Student: How does a binder grip strands and loops where acidic groups sit among small polar side chains and lysines, all comfortable in water? That is the problem at this site on a DUF2141 domain-containing protein from Capnocytophaga.

The target is: MTSSVIYSRLNVKMKSGDTAFSEDISLEKGTCVGVVFIPFKKQEPEFAVDIEIRLPQGGVLLNPTDYRDYTHKGGGFFNGMKQVNFPTNNNRFFISVNSENQLVNDFNGQLIFAIKREEE

The starting nanobody is: QVQLQESGGGLVQAGGSLRLSCAASGFTDSFYNAGWYRQAPGKEREFVAWILYYGRTNYADSVKGRFTISRDNAKNTVYLQMNSLKPEDTAVYYCARDEYSRGRAPKYWGQGTQVTVSS

A model of the two together, with the target as the first chain:
């Protein structure tokens, strides 16, 4: 049986001068098995720009770490993602991106979630 | 409706200490980042310190080791402890805070509090 993996995407759009970005995303029912951040341009901030994923009730699902923890590691699209394992349960997830300082340049990219769908 | 109010500024001799406070009112969101900027006469406003809602901090190189930012969420207040003050620290200090929304610069600013460090 071929694995049924789908991808959900959320665009991160932060302008020069911004310190934060937040957005929610609904993930299809299943298990999230990978997360990756793909910057649209090479990013070189001299400080941390953290990504955090939370549940609506305030529970921290993935503790805040610098976006470079989420960058692609090579070896094929899925294999290069940050490997995770959490049920989606049709939840709405809160995504926060927090910069330690005002951004000098735009910080734009796509956060992508790999989901093994729930099948019969 | 929403306000940031700085306090704790004043005149101090070089080597002395001051503690600035930034009290917030009218905000309904607890997930905010906040910090301090300063502006000396004839200069652009410059970054001093920033604190993320989960406690991570960042400082301008010029104040590292001398200034400490902290927050008290129960009082909705952010503090800047300034030690080993130098005449070049003389400025109006502004409290700033972002807000929960897409693509956020620091949006809310206090009126400023004067810090003067004499030789």
């Amino acid at each position: 049986m071929t694995s049924s993996v789908i991808y959900s995407r959320l665009n991160v759009k932060m302008k020069s001068g911004d310190t934060a970005f937040s957005e929610d995303i609904s993930l299809e029912k299943g298990t999230c098995v990978g997360v990756v951040f793909i910057p649209f341009k090479k990013q070189e901030p001299e400080f941390a720009v953290d990504i955090e994923i939370r549940l609506p009730q305030g529970g921290v699902l993935l503790n805040p770490t610098d976006y470079r923890d989420y960058t692609h590691k090579g070896g094929g699209f899925f294999n290069g993602m940050k490997q995770v394992n959490f049920p989606t349960n049709n939840n709405r997830f809160f995504i926060s991106v927090n910069s330690e300082n005002q951004l000098v340049n735009d910080f734009n990219g796509q956060l992508i979630f790999a989901i093994k769908r729930e099948e019969e | 409706q929403v306000q940031l109010q700085e306090s704790g500024g004043g005149l101090v001799q070089a080597g002395g200490s001051l503690r600035l406070s930034c009290a917030a009112s009218g905000f309904t969101d607890s997930f905010y980042n906040a910090g301090w900027y300063r502006q000396a006469p004839g200069k652009e406003r410059e970054f001093v310190a920033w604190i993320l809602y989960y406690g991570r901090t960042n400082y301008a190189d010029s104040v590292k080791g001398r200034f400490t930012i902290s927050r008290d969420n129960a009082k909705n207040t952010v503090y800047l402890q300034m030690n080993s003050l130098k005449p070049e620290d003389t400025a109006v200090y502004y409290c700033a805070r972002d807000e929960y929304s897409r693509g956020r610069a620091p949006k809310y600013w206090g009126q400023g509090t004067q810090v003067t460090v004499s030789s």

Tutor: It has to compensate for the water it displaces. Every structure and outcome here is a computed prediction, untested by experiment. Numbering runs sequentially along each chain, with no antibody scheme, and each round is compared with the baseline, the best design so far.

Student: Binder Arg56, in CDR2, forms salt bridges with target Asp50 and Glu100. Does Arg56Tyr disrupt association?

Tutor: Yes, predicted association is severely disrupted, and no reliable pose emerges. A neutral ring probably cannot replace a positive charge between two carboxylates. Arg56 stays.

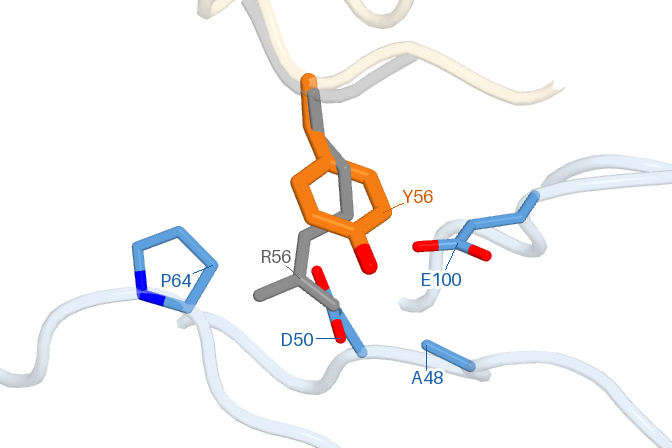
Arg56Tyr overlaid on the earlier pose, with the old side chain gray, the new one orange, and target Asp50 and Glu100 blue. In every panel, a dashed line is a polar contact in that particular model; the discussion ignores those that don't recur across predictions.

Student: Nearby, binder Tyr54 hydrogen-bonds to target Asp50 and rests against it, Pro64 and Asn98. Consider Tyr54Ala. Does it raise, lower or preserve binding?

Tutor: It lowers predicted binding sharply, leaving the binder's placement uncertain. A methyl group presumably supplies neither the ring's surface nor its hydroxyl bond.

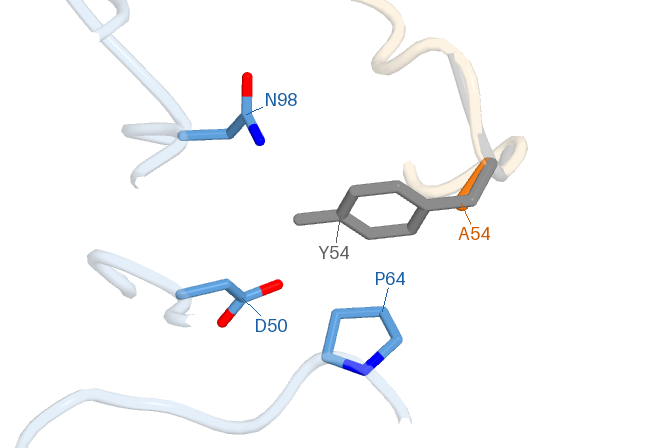
Tyr54Ala overlaid near target Asp50, Pro64 and Asn98.

Student: Binder Trp50, in CDR2, lies against target Thr19 and Glu100. Does Trp50Leu, together with Arg56Tyr at the salt-bridging position, hurt binding?

Tutor: Yes, it badly hurts predicted binding, with no dependable pose. Arg56Tyr does that alone, so the leucine's effect is unknown.

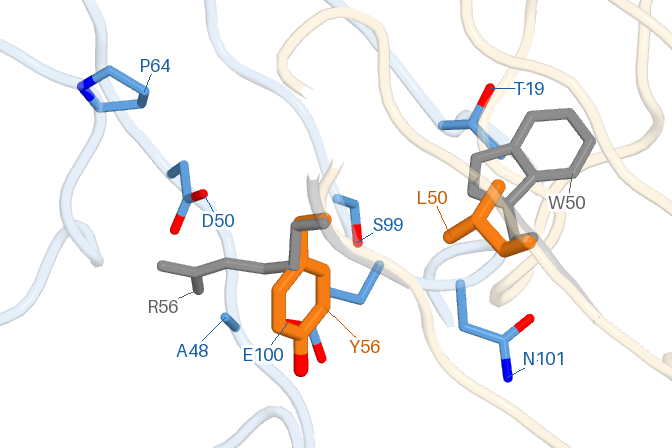
Trp50Leu and Arg56Tyr overlaid near target Thr19, Asp50 and Glu100.

Student: Binder Asn58, also in CDR2, touches target Glu100. What would you expect from Asn58Gln?

Tutor: Expect much weaker binding, with no settled pose. The amide remains, so its extra reach may be the difficulty.

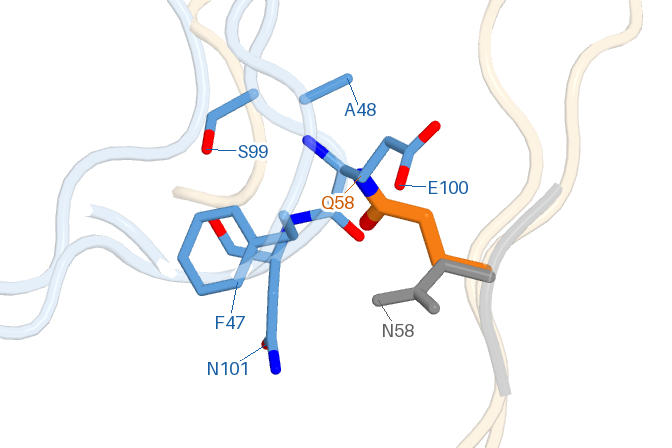
Asn58Gln overlaid near target Ser99, Glu100 and Asn101.

Student: Binder Ser30, in CDR1, has no steady contact, while Pro106, in CDR3, meets target Thr19 and Gln102. Do Ser30Asp and Pro106Tyr together disrupt association?

Tutor: No, predicted association is promoted, and both enter the baseline. Neither new residue holds a target contact. Elsewhere, binder Tyr53 gains a hydrogen bond to target Ser96, and binder Asp98 and Tyr100 settle against target Ala20. Binder Tyr37 loses its bond to target Gln102, and binder Arg104 its backbone bonds to target Thr19 and Ala20. CDR3 seems to reseat, but neither substitution can be credited alone.

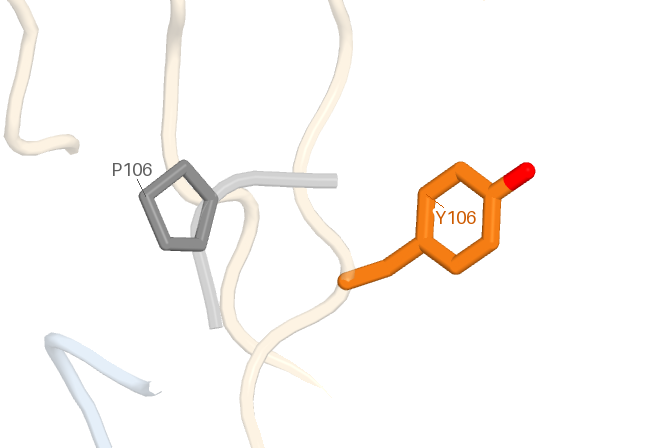
Pro106Tyr, with the old binder overlaid on the new pose and no target residue close enough to draw.

Student: Binder Gly103, in CDR3, now pairs its backbone with that of target Ser22. Does Gly103Met raise, lower or preserve binding?

Tutor: It greatly lowers predicted binding, and the pose becomes unreliable. The pairing may need glycine's small size or unusual backbone angles.

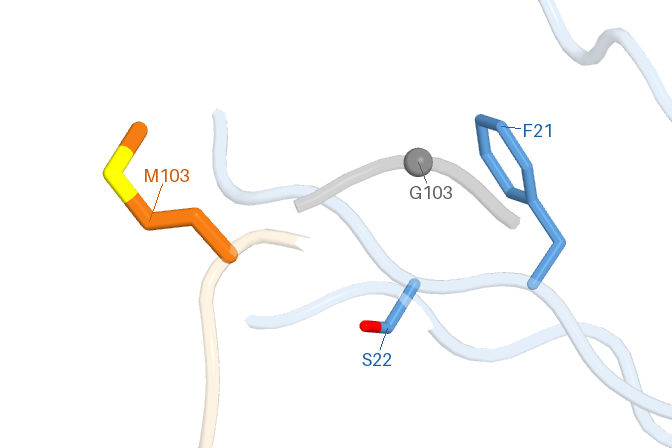
Gly103Met overlaid near target Phe21 and Ser22.

Student: Binder Leu52, in CDR2, leans on target Asn98. Does Leu52Asn hurt binding?

Tutor: Yes, predicted binding suffers heavily, with no clear placement. This particular baseline may rely on packing that a polar amide supplies poorly.

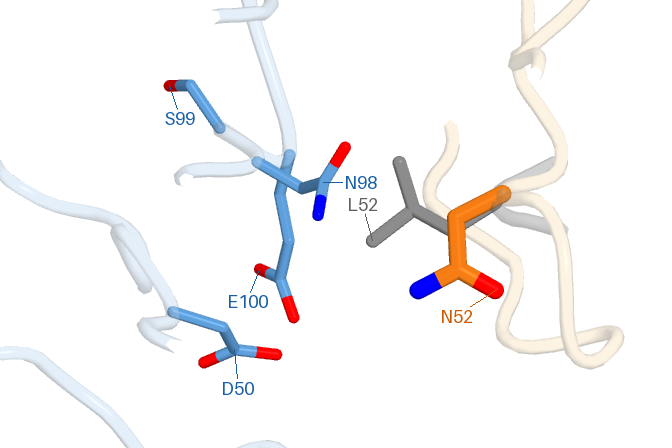
Leu52Asn overlaid near target Asn98, Ser99 and Glu100.

Student: In CDR3, Tyr100 touches target Ala20 and Ser22 and hydrogen-bonds to Asn98. Binder Arg104 touches target Lys15 and salt-bridges to Asp18. What would you expect from Tyr100Leu with Arg104Trp?

Tutor: Expect far weaker binding. Leu100 only grazes the tyrosine's partners, while Trp104 makes a backbone bond to target Ser22. Binder Arg102 also loses its salt bridge to target Glu23. Losing two charge pairs may explain the drop, though the substitutions' shares are unresolved.

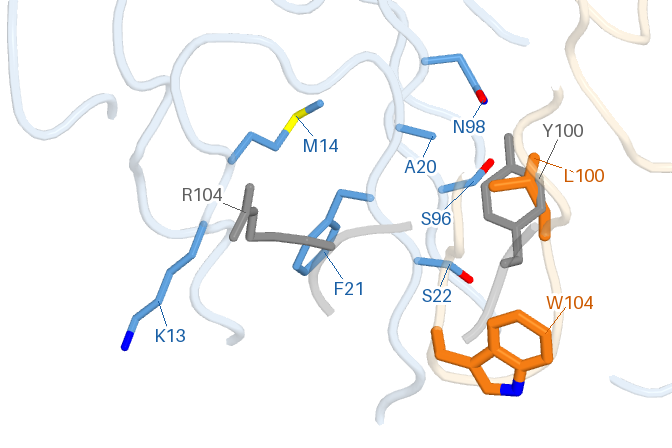
Tyr100Leu and Arg104Trp near target Ala20, Ser22 and Asn98.

Student: Binder Tyr53, in CDR2, hydrogen-bonds to target Glu52 and Ser96. Does Tyr53Ser disrupt association?

Tutor: Yes, modelled association is strongly disrupted. Serine keeps no lasting contact, probably because its hydroxyl falls short. CDR3 also shifts, gaining some contacts but losing backbone bonds to target Ser22 and the salt bridge to Glu23.

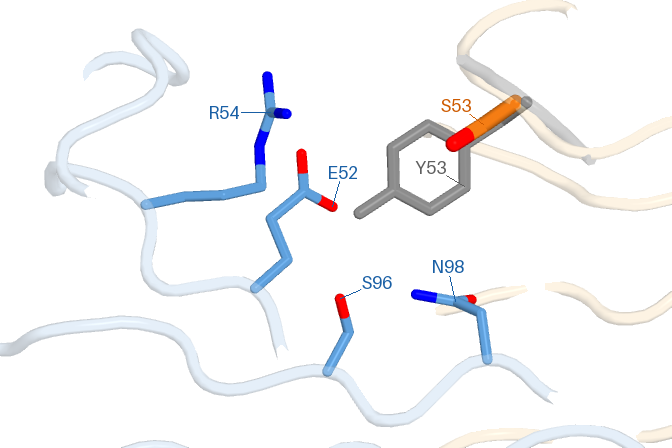
Tyr53Ser near target Glu52, Arg54 and Ser96.

Student: Binder Asp30 has no steady partner, and Ser101, in CDR3, has a backbone hydrogen bond to target Ser22. Consider Asp30Ser with Ser101Gly. Is binding raised, lowered or preserved?

Tutor: Predicted binding is lowered drastically, without a trustworthy pose. Glycine might loosen the loop, but the reversal at position 30 could also contribute.

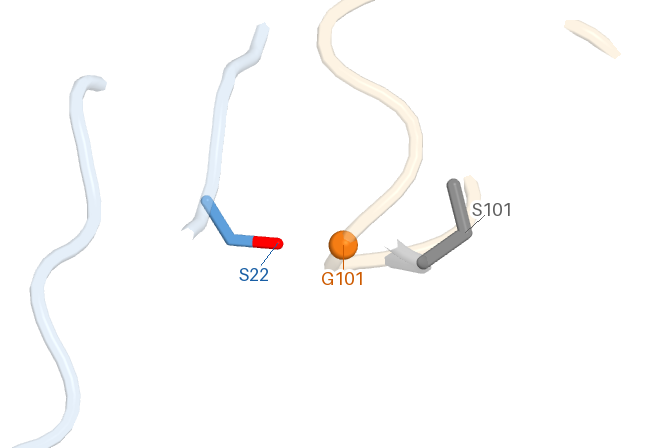
Ser101Gly overlaid near target Ser22.

Student: Binder Tyr100 still contacts target Ala20, Ser22 and Asn98. Does Tyr100Pro hurt binding?

Tutor: No, it helps predicted binding and joins the baseline. Proline has no steady target contact. Binder Tyr37 gains a hydrogen bond to target Asn101, and binder Lys107 one to the backbone of target Gly17, while the bonds from binder Tyr53 to target Ser96 and binder Ser101 to target Ser22 disappear. Proline may hold CDR3 in a useful shape.

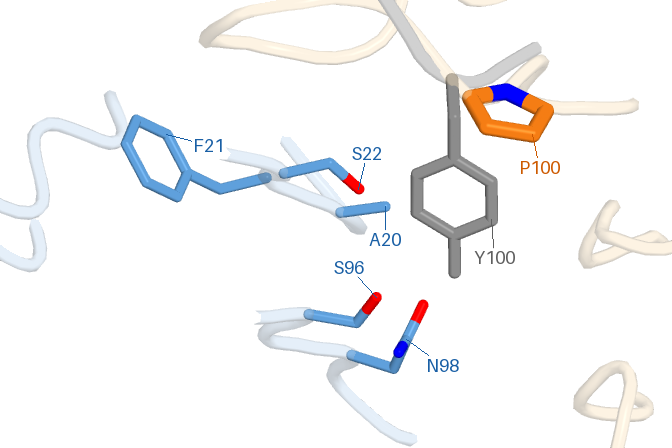
Tyr100Pro near target Ala20, Ser22 and Asn98.

Student: Binder Tyr54 retains its bond to target Asp50 and its packing with Pro64 and Asn98. What would you expect from Tyr54Gln?

Tutor: Expect much weaker binding, with the pose in doubt. Glutamine can hydrogen-bond, yet fares like alanine, suggesting that the ring's shape and reach matter.

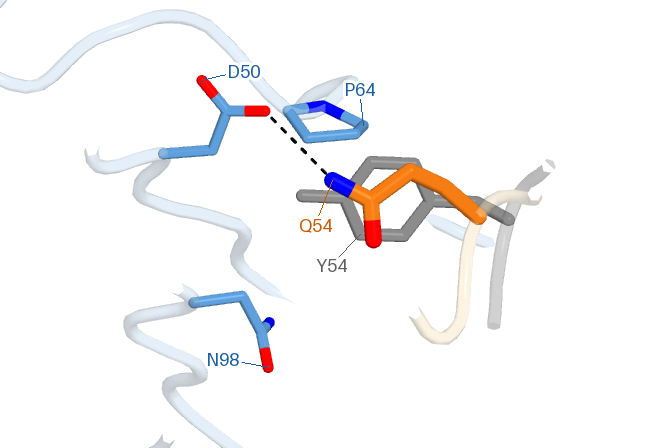
Tyr54Gln near target Asp50, Pro64 and Asn98.

Student: Binder Asn58 now touches target Glu100 and hydrogen-bonds to its backbone. Does Asn58Tyr disrupt association?

Tutor: Yes, predicted association falls steeply, and no convincing pose remains. Glutamine and tyrosine are both larger, so this spot probably suits a short amide.

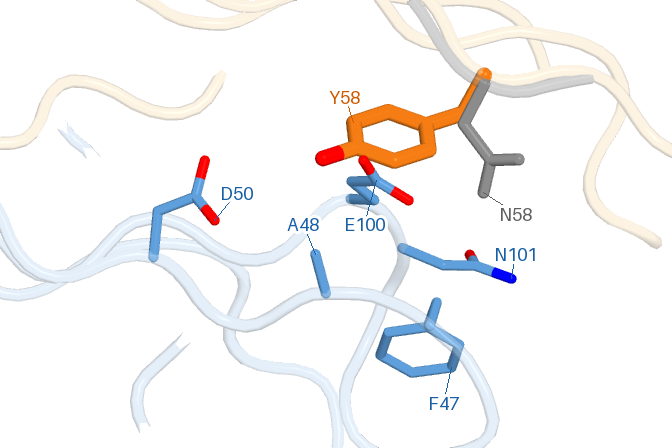
Asn58Tyr overlaid near target Phe47, Glu100 and Asn101.

Student: Binder Lys107, in CDR3, bonds to the backbone of target Gly17 and touches Thr19. Does Lys107Leu raise, lower or preserve binding?

Tutor: It raises predicted binding and is kept. Leucine fits against target Thr19 and Gln102, and binder framework Trp109 also reaches Gln102. Binder Arg102 no longer sits near the like-charged target Arg92, and binder Leu52 leaves target Asn98. Better packing and less repulsion plausibly outweigh the lost bond.

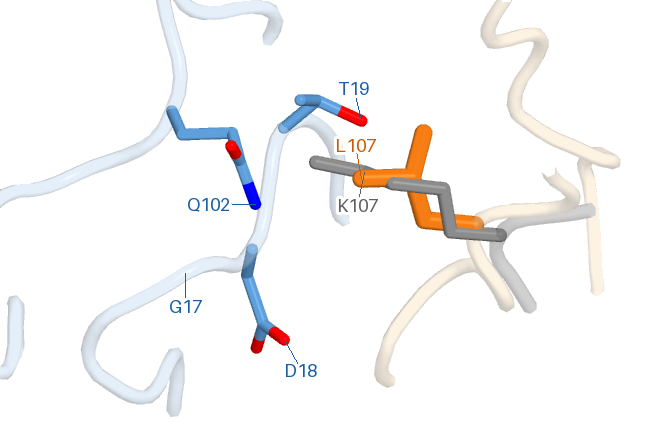
Lys107Leu near target Gly17, Thr19 and Gln102.

Student: Binder Leu52 now rests against target Glu100. Does Leu52Asn hurt binding in this baseline?

Tutor: No, predicted binding is essentially unchanged, and leucine stays. Asparagine hydrogen-bonds to the backbone of target Ser99, and binder Tyr53 gains packing against target Glu52, perhaps compensating. The same substitution is very costly in the earlier baseline, so its effect appears to depend on context.

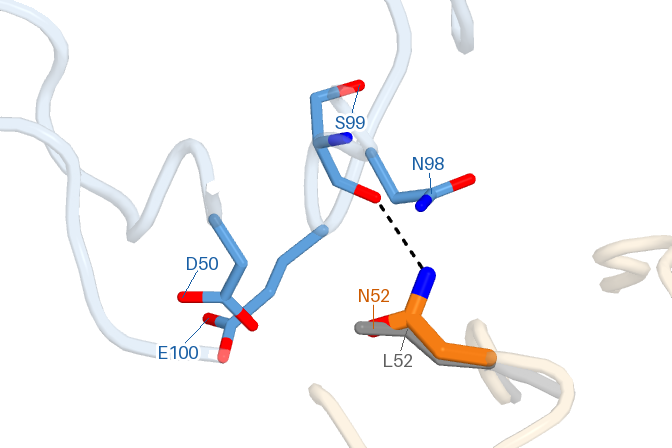
Leu52Asn near target Asn98, Ser99 and Glu100.

Student: Binder Gly103 still pairs with the backbone of target Ser22. What would you expect from Gly103Arg?

Tutor: Expect weaker binding. Arginine merely brushes target Ser22 and Glu23, and the backbone bond is gone. As with methionine, a side chain probably disturbs the close approach, even with an acid nearby.

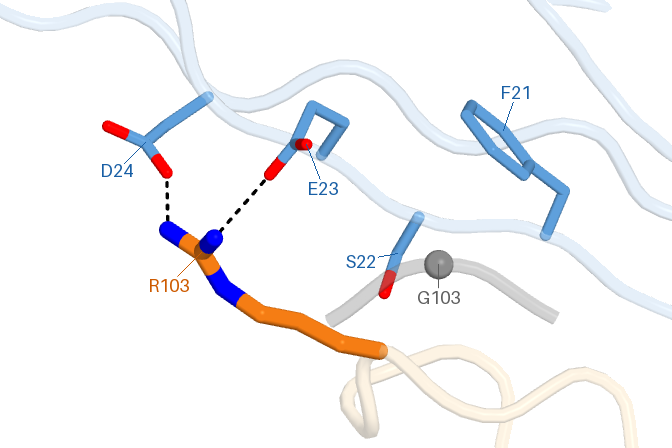
Gly103Arg near target Ser22, Glu23 and Asp24.

Student: Which design comes out best?

Tutor: The one carrying Ser30Asp, Tyr100Pro, Pro106Tyr and Lys107Leu. It is predicted to bind far better than the start, with a confidently modelled interface.

Its sequence is: QVQLQESGGGLVQAGGSLRLSCAASGFTDDFYNAGWYRQAPGKEREFVAWILYYGRTNYADSVKGRFTISRDNAKNTVYLQMNSLKPEDTAVYYCARDEPSRGRAYLYWGQGTQVTVSS

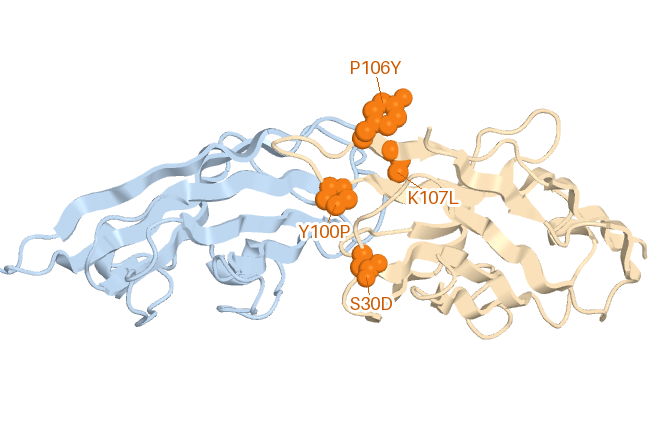
The whole final complex, with the target pale blue, the binder pale orange and side chains differing from the start as orange spheres.

Student: What does this target want from a binder?

Tutor: The predictions favor a CDR2 matched to the target's acids: positive Arg56 between target Asp50 and Glu100, tyrosines at binder positions 53 and 54 reaching target Glu52 and Asp50, and compact Asn58 at the backbone of target Glu100. Binder position 52 accepts leucine, and asparagine only in some contexts.

In CDR3, they favor Arg102 and Arg104 facing target Glu23 and Asp18, Gly103 pairing with target Ser22, nonpolar Leu107 against target Thr19 and Gln102, and proline at 100, probably for loop shape. They argue against removing those positive charges, shrinking the two CDR2 tyrosines, enlarging Asn58 or putting a long side chain at 103.